The target is a phage portal protein, or possibly one domain of it, from an unclassified Caudoviricetes virus. Its site lies mostly on strands and mixes exposed aromatic and methionine side chains with charged ones.

Target sequence: MGFFDQFAVDGKKVDGSEENSSVPVASIIPGGTKAVAMIEEVKWDEYQGDRKVKVRWKLASGGFAKRVVFQSIKIFDKDENKAFRAANVLRRLFMLTGAPIPDSEPTDADFAQMVGKMAGISIEIWEMEGKEGNWISEIQPSKGFETVDGEEMPKGNTQPQQGSQQALGGDDDW

The starting minibinder, 66 residues long: QSVFEQLMELGRRFSDADDEEEKKELVSQMKQLYKQDPGAFESFMFAQHERDQDDFFDMIRIWKEV

Co-folded model of the target and the binder:
Amino acid sequence: MGFFDQFAVDGKKVDGSEENSSVPVASIIPGGTKAVAMIEEVKWDEYQGDRKVKVRWKLASGGFAKRVVFQSIKIFDKDENKAFRAANVLRRLFMLTGAPIPDSEPTDADFAQMVGKMAGISIEIWEMEGKEGNWISEIQPSKGFETVDGEEMPKGNTQPQQGSQQALGGDDDW
Amino acid sequence: QSVFEQLMELGRRFSDADDEEEKKELVSQMKQLYKQDPGAFESFMFAQHERDQDDFFDMIRIWKEV
Repeated sequence: MGFFDQFAVDGKKVDGSEENSSVPVASIIPGGTKAVAMIEEVKWDEYQGDRKVKVRWKLASGGFAKRVVFQSIKIFDKDENKAFRAANVLRRLFMLTGAPIPDSEPTDADFAQMVGKMAGISIEIWEMEGKEGNWISEIQPSKGFETVDGEEMPKGNTQPQQGSQQALGGDDDW
Repeated sequence: QSVFEQLMELGRRFSDADDEEEKKELVSQMKQLYKQDPGAFESFMFAQHERDQDDFFDMIRIWKEV
């Protein structure tokens, strides 16, 4: 009594119910979404000798503002074409943020200069076995970047093509 | 070794594989583990995407072919 009252929000009391304890499941950001986003963190991330740069983006514009999306940039890839593309993404990230481009392998201090900087990002969907997630397909300058709330739905739905037949909704309109 | 740990090992071998046929064999083994423990496979999917996005997309492509 009393202690929990300080945490009431929007007229809802802290009542211990499962309904009020639940975290809403965040839906996926629709494919085709473009937004201005801020870098919250950039760091080396390593798993069993496999290193990549991990970028935490927080959306700052559009209907999905405040959502977080991660970007992984694996410049040390055995496939030389993948490594080339990833290195270009990392260099572009330095260019877009204005952080000084180091002469050698970037350090955490070099990455820290990117924190708080803004860029335009394009967000898409991956899908496998009915599960889905977001990924960043493009980064651009933030100035003048057009915000677009995407409408692309996950492919998990069966959608009829035009025409040939009929709508498949209700019994006869699919 | 748990199904998740087995999947993570297959994911590492996938990243190290040099040719498409080896990658296909690894994905075939992943499909067997998926049937055995779908929940472990779901955890693996998100972990693999976070670990190596480009390899994960190659894995999805091959998954559809195998």

Nothing here is measured in a lab: every structure and every effect is a computed prediction. Each candidate mutates the binder and is compared with the parent, the best design so far.

Binder E50, in helix 3, forms a salt bridge with target K54 and a backbone hydrogen bond with target S72, and lies near target D45. Is E50K positive, negative or null for predicted affinity?

Result: Strongly negative, most likely. The candidate has no reliable pose, probably because charge reversal turns attraction to target K54 into repulsion.

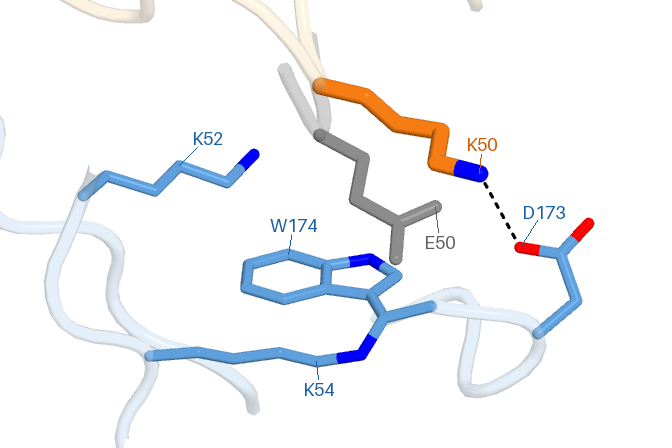
E50K near target K52 and K54, with the old side chain gray, the new one orange and target residues blue. The close-ups each come from a single predicted structure, whose polar contacts are dashed; the text counts only contacts that most of the models share.

In helix 3, binder E42 pairs with target K131, while binder R51 pairs with target D50 and sits near target K74. How do E42Q and R51L together affect the computed favourability of binding?

Result: It falls sharply, and the binder cannot be placed with confidence. Two salt bridges lose their charged partner at once, so neither mutation can be singled out.

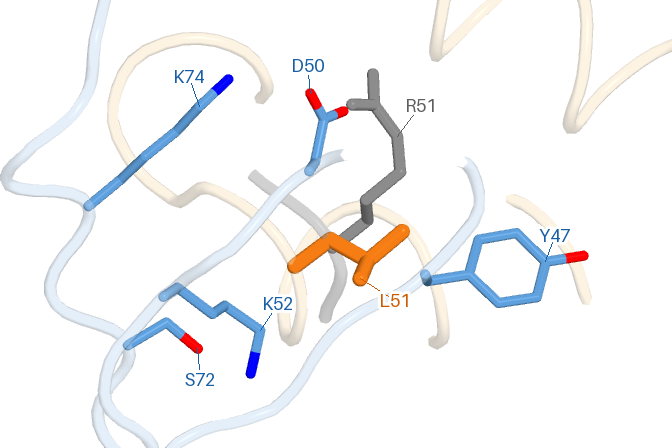
R51L near target Y47, D50 and K74.

Binder F46 (helix 3) rests on target W126, and binder F56 (helix 4) on target W126 and M128. Gain, loss or no change from F46Y with F56Q?

Result: A large predicted loss, with no dependable complex. Glutamine may suit this hydrophobic patch poorly, but the two effects are not separated.

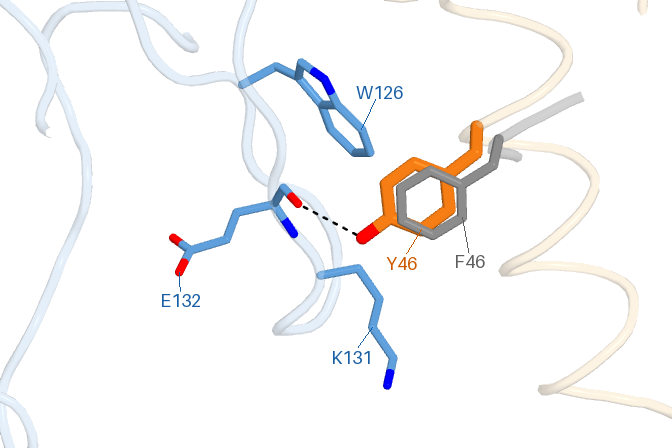
F46Y beside target W126, K131 and E132.

Does R51M alone, replacing the binder arginine that pairs with target D50, enhance predicted binding?

Result: No, it greatly reduces it, leaving the pose uncertain. Methionine is long but neutral, so the salt bridge appears to outweigh any repulsion from target K74.

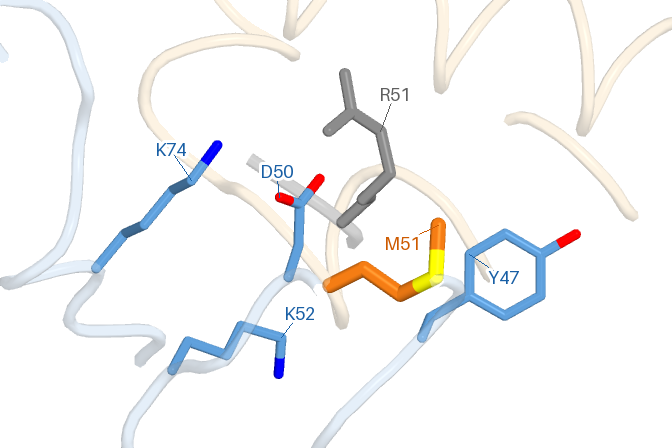
R51M near target Y47, D50 and K74.

Binder Q53, at the start of helix 4, lies against target W135. How would you rate Q53M for predicted affinity?

Result: Very negative, most likely, as no convincing pose emerges. Methionine could also pack on tryptophan, so the contacts do not explain this.

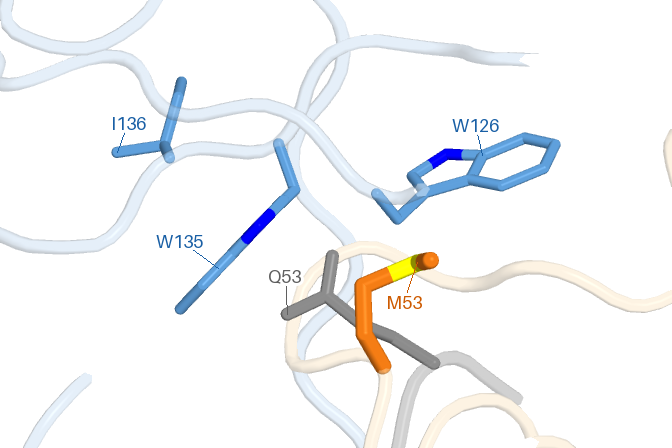
Q53M, laid onto the parent's pose, near target W126 and W135.

Binder W63, late in helix 4, touches target M128 and E129 and hydrogen-bonds to the latter. What does W63Y do to the computed favourability of binding?

Result: It goes up, and this candidate becomes the parent. Y63 keeps both contacts and the hydrogen bond. The smaller ring may fit better, though the unchanged contacts leave the reason open.

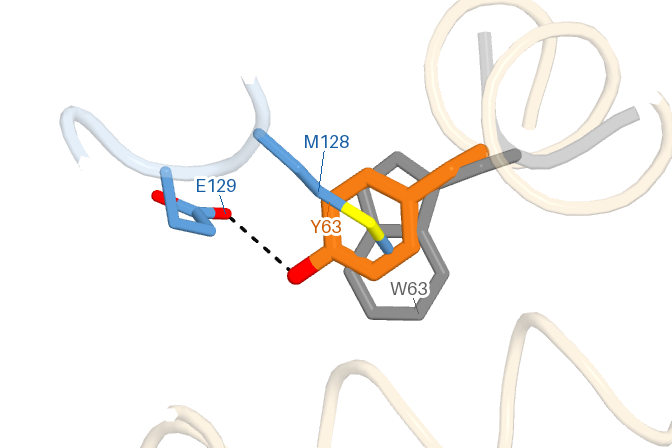
W63Y beside target M128 and E129.

Binder H49, in helix 3, leans on target W126, to which it hydrogen-bonds in the starting design. Gain, loss or no change from H49N?

Result: A heavy predicted loss, without a trustworthy pose. Asparagine can still hydrogen-bond, which suggests that histidine's ring or reach matters.

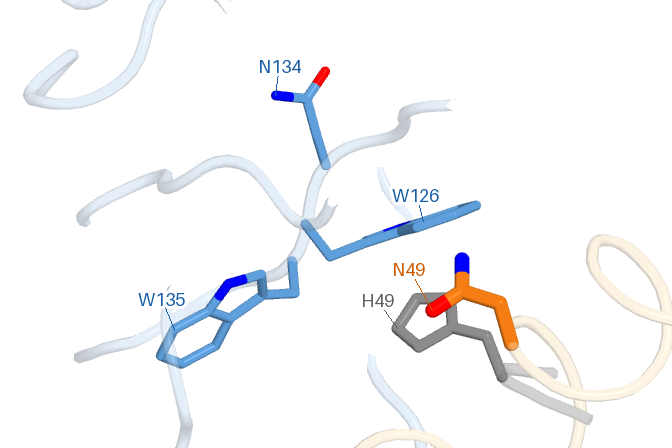
H49N near target W126, N134 and W135.

In this parent, binder F46 touches target W126 and E132, and binder I60 (helix 4) touches target W126 and M128. Does F46Y with I60V enhance predicted binding?

Result: No, it is much reduced, and the binder's placement is unresolved. Valine may leave a gap in the packing, but neither mutation is isolated.

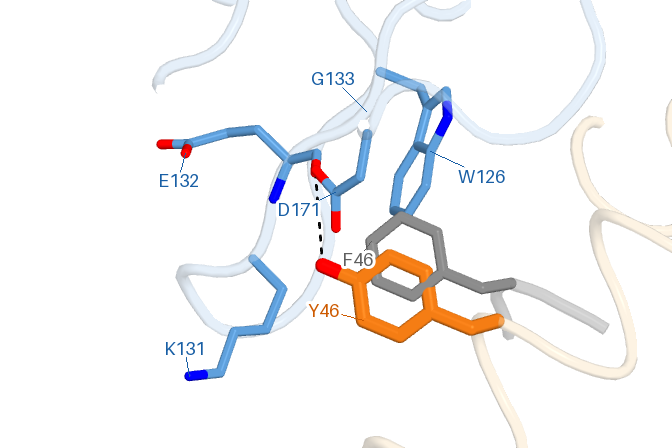
F46Y near target W126, K131 and E132.

Binder F57, in helix 4, contacts both target W126 and W135. Is F57L positive, negative or null for predicted affinity?

Result: Negative, most likely. L57 keeps W135 but loses W126, apparently because leucine is too small to span both tryptophans.

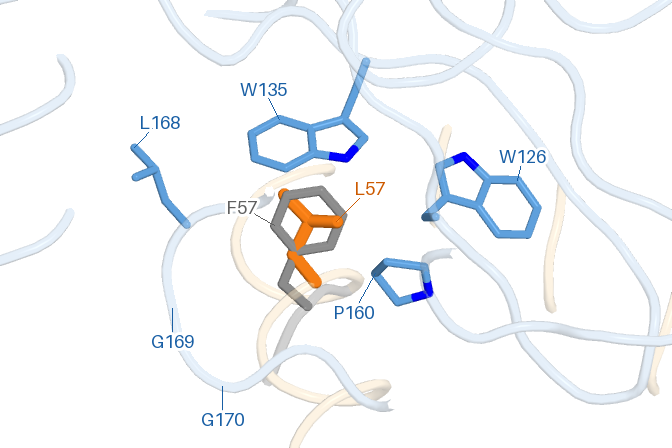
F57L near target W126, W135 and P160.

How does Q53A, shortening the binder side chain that lies on target W135, affect the computed favourability of binding?

Result: It drops steeply, and no firm pose remains. Since both alanine and methionine fare badly, glutamine's combination of length and a polar tip may be what counts.

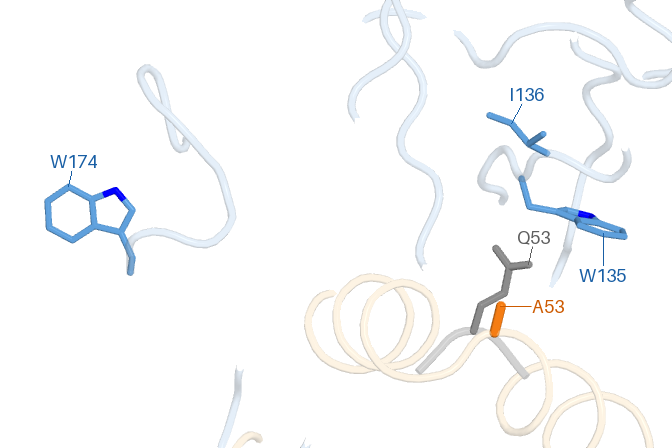
Q53A near target W135 and I136.

Binder F46 sits on target W126 and E132, while binder E50 pairs with target K54, close to target D45. Gain, loss or no change from F46Y with E50D?

Result: A predicted gain, and both mutations pass into the parent. Y46 keeps its packing and adds a hydrogen bond to the backbone of target E132. Binder D50, still near target D45, now forms salt bridges with both target K52 and K54, plus a backbone hydrogen bond with K52.

The shorter acid seems well placed between the lysines, though the credit cannot be divided. The earlier losses involving F46Y may therefore stem from F56Q and I60V.

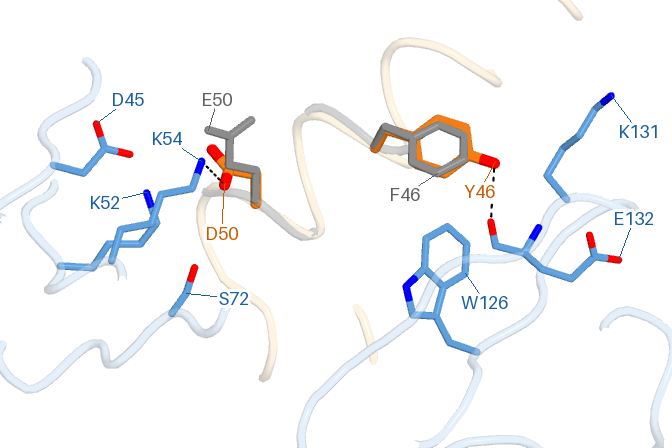
E50D and F46Y with target K52, K54, W126 and E132.

Binder F57 now touches target P160 as well as W126 and W135. Does F57L enhance predicted binding in this parent?

Result: No, it reduces it. The pose shifts and L57 retains only W135, again suggesting that the broad ring is needed to reach both tryptophans.

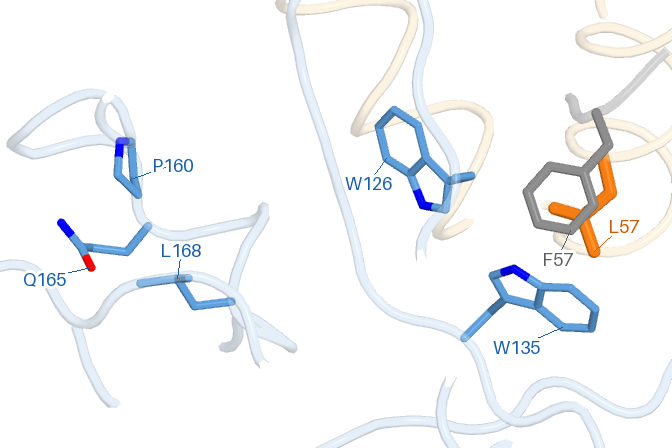
F57L beside target W126, W135 and P160.

Binder F44, in helix 3, has no consistent contact with the target. How would you rate F44W for predicted affinity?

Result: Positive, most likely, and the mutation is carried forward. W44 reaches target M128, and elsewhere binder D16 gains a backbone hydrogen bond with target K78. The larger ring probably helps by extending the hydrophobic cover around the methionine.

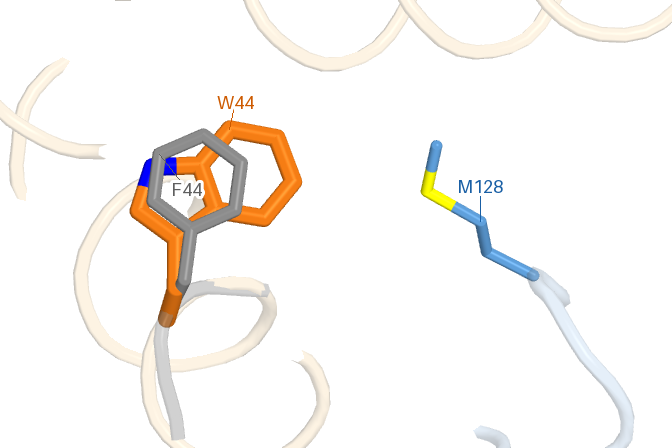
F44W beside target M128.

Binder K24, in helix 2, makes no lasting target contact. What happens to the computed favourability of binding with K24L?

Result: It goes far down, and the pose becomes doubtful. Interface contacts offer no explanation, although an effect on the binder's own fold or charge is possible.

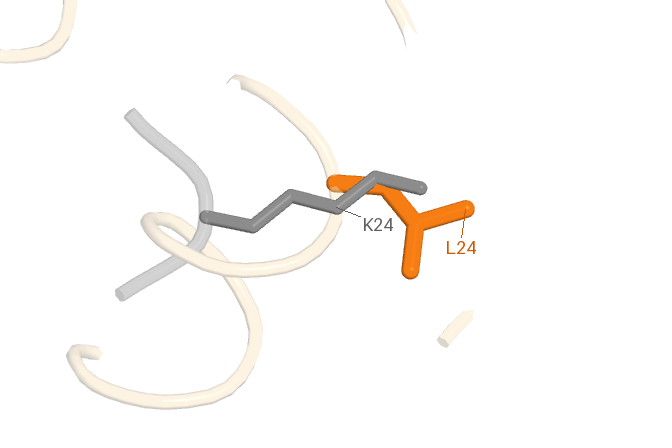
K24L, with no target residue close enough to draw.

Binder H49 rests on target W126, and binder R51 lies on target Y47 while pairing with target D50. Gain, loss or no change from H49N with R51I?

Result: A large predicted loss, with no credible placement. This agrees with the separate H49N and R51M candidates, and either the missing ring or the missing charge could suffice.

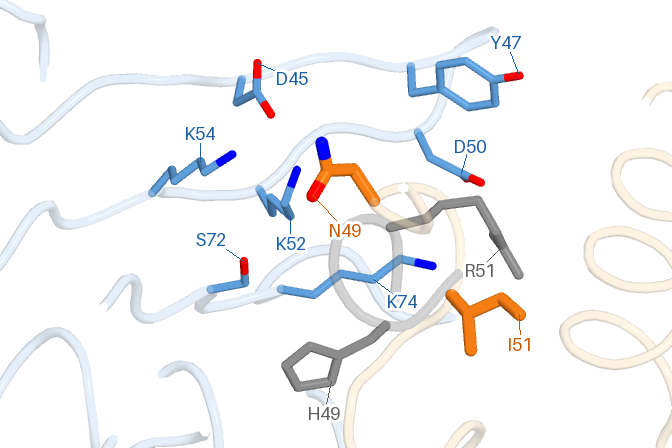
H49N and R51I, laid onto the parent's pose, with target Y47, D50 and K74 among the residues drawn.

Binder F56 presses against target W126 and M128. Does F56H enhance predicted binding?

Result: No, it reduces it severely, and the complex is poorly defined. Histidine keeps a ring, but is probably too small and polar for this patch.

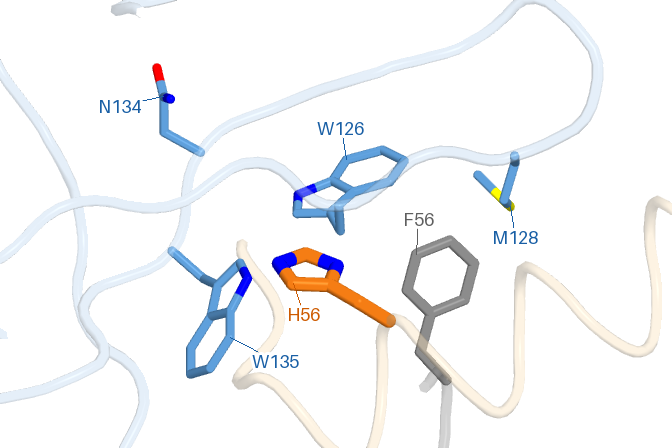
F56H near target W126, M128 and W135.

Is F56L, at that same binder contact with target W126 and M128, positive, negative or null for predicted affinity?

Result: Strongly negative, most likely, again without a settled pose. Hydrophobicity alone seems insufficient, and the glutamine, histidine and leucine candidates all fit a need for a large, nonpolar ring.

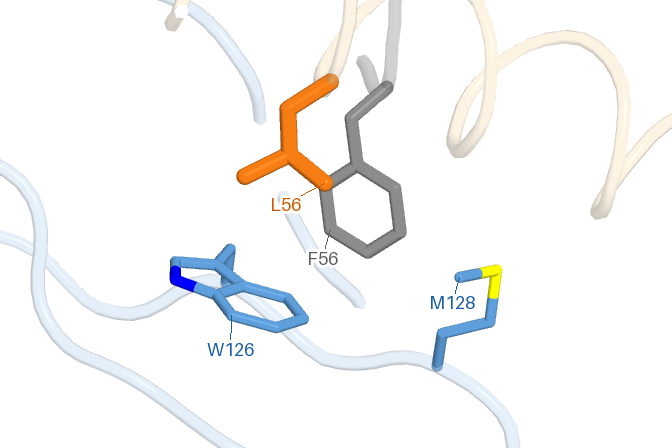
F56L beside target W126 and M128.

Binder I60 also nestles against target W126 and M128. How does I60Y affect the computed favourability of binding?

Result: It falls a long way, and no pose can be trusted. Tyrosine may crowd the site. With the loss that included I60V, this hints at a narrow tolerance for size.

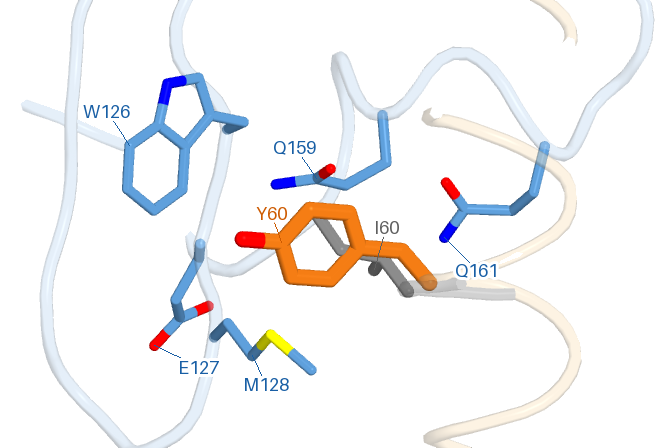
I60Y, laid onto the parent's pose, near target W126, E127 and M128.

Binder M45, in helix 3, touches target M128 and K131. Gain, loss or no change from M45I?

Result: A major predicted loss, with the binder's position left unclear. Branched isoleucine probably cannot match methionine's flexible reach.

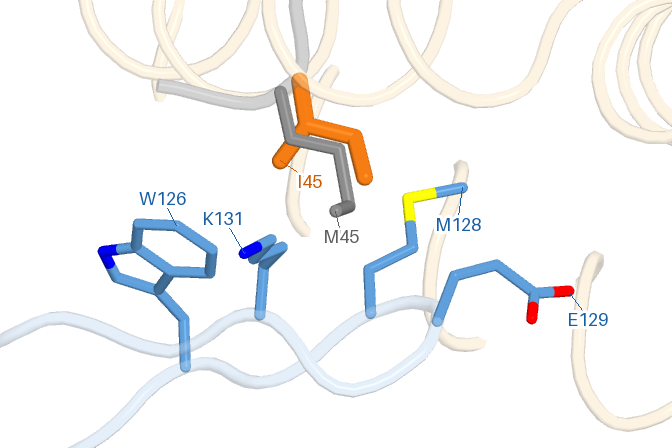
M45I near target W126, M128 and K131.

The best design overall carries F44W, F46Y, E50D and W63Y. It is predicted to bind far better than the start, with a confidently modelled interface.

Final sequence: QSVFEQLMELGRRFSDADDEEEKKELVSQMKQLYKQDPGAFESWMYAQHDRDQDDFFDMIRIYKEV

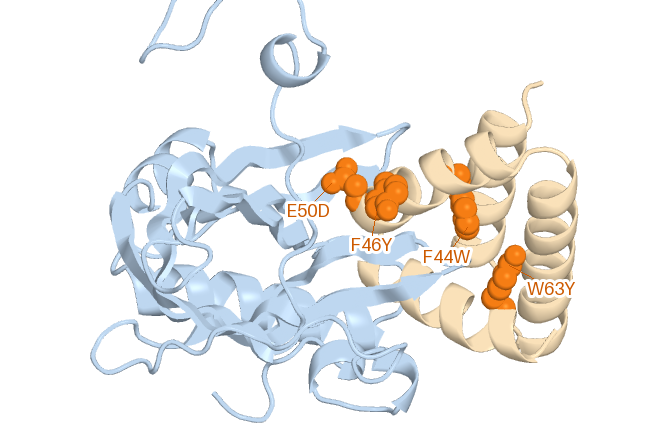
The final complex, with the target pale blue, the binder pale orange and side chains that differ from the start as orange spheres.

The predictions favor close, largely aromatic packing from helices 3 and 4 over target W126, M128 and W135. On the binder, that means phenylalanine at 56 and 57, tryptophan at 44, histidine at 49, methionine at 45, isoleucine at 60 and glutamine at 53. Tyrosines at 46 and 63 combine packing with hydrogen bonds to target E132 and E129, although Y46 is supported only alongside E50D.

Around this patch they favor complementary charges: binder D50 against target K52 and K54, and binder R51 against target D50. Salt bridges to target K74, K78, K82 and K131 are also modelled, but are not tested individually.

The predictions argue against reversing the charge at binder position 50, neutralizing 51, shrinking the rings at 49, 56 or 57, or putting a bulky ring at 60. Even similar-sized replacements at 45 and 53 fare badly, and K24L warns that a residue away from the interface is not necessarily free to change.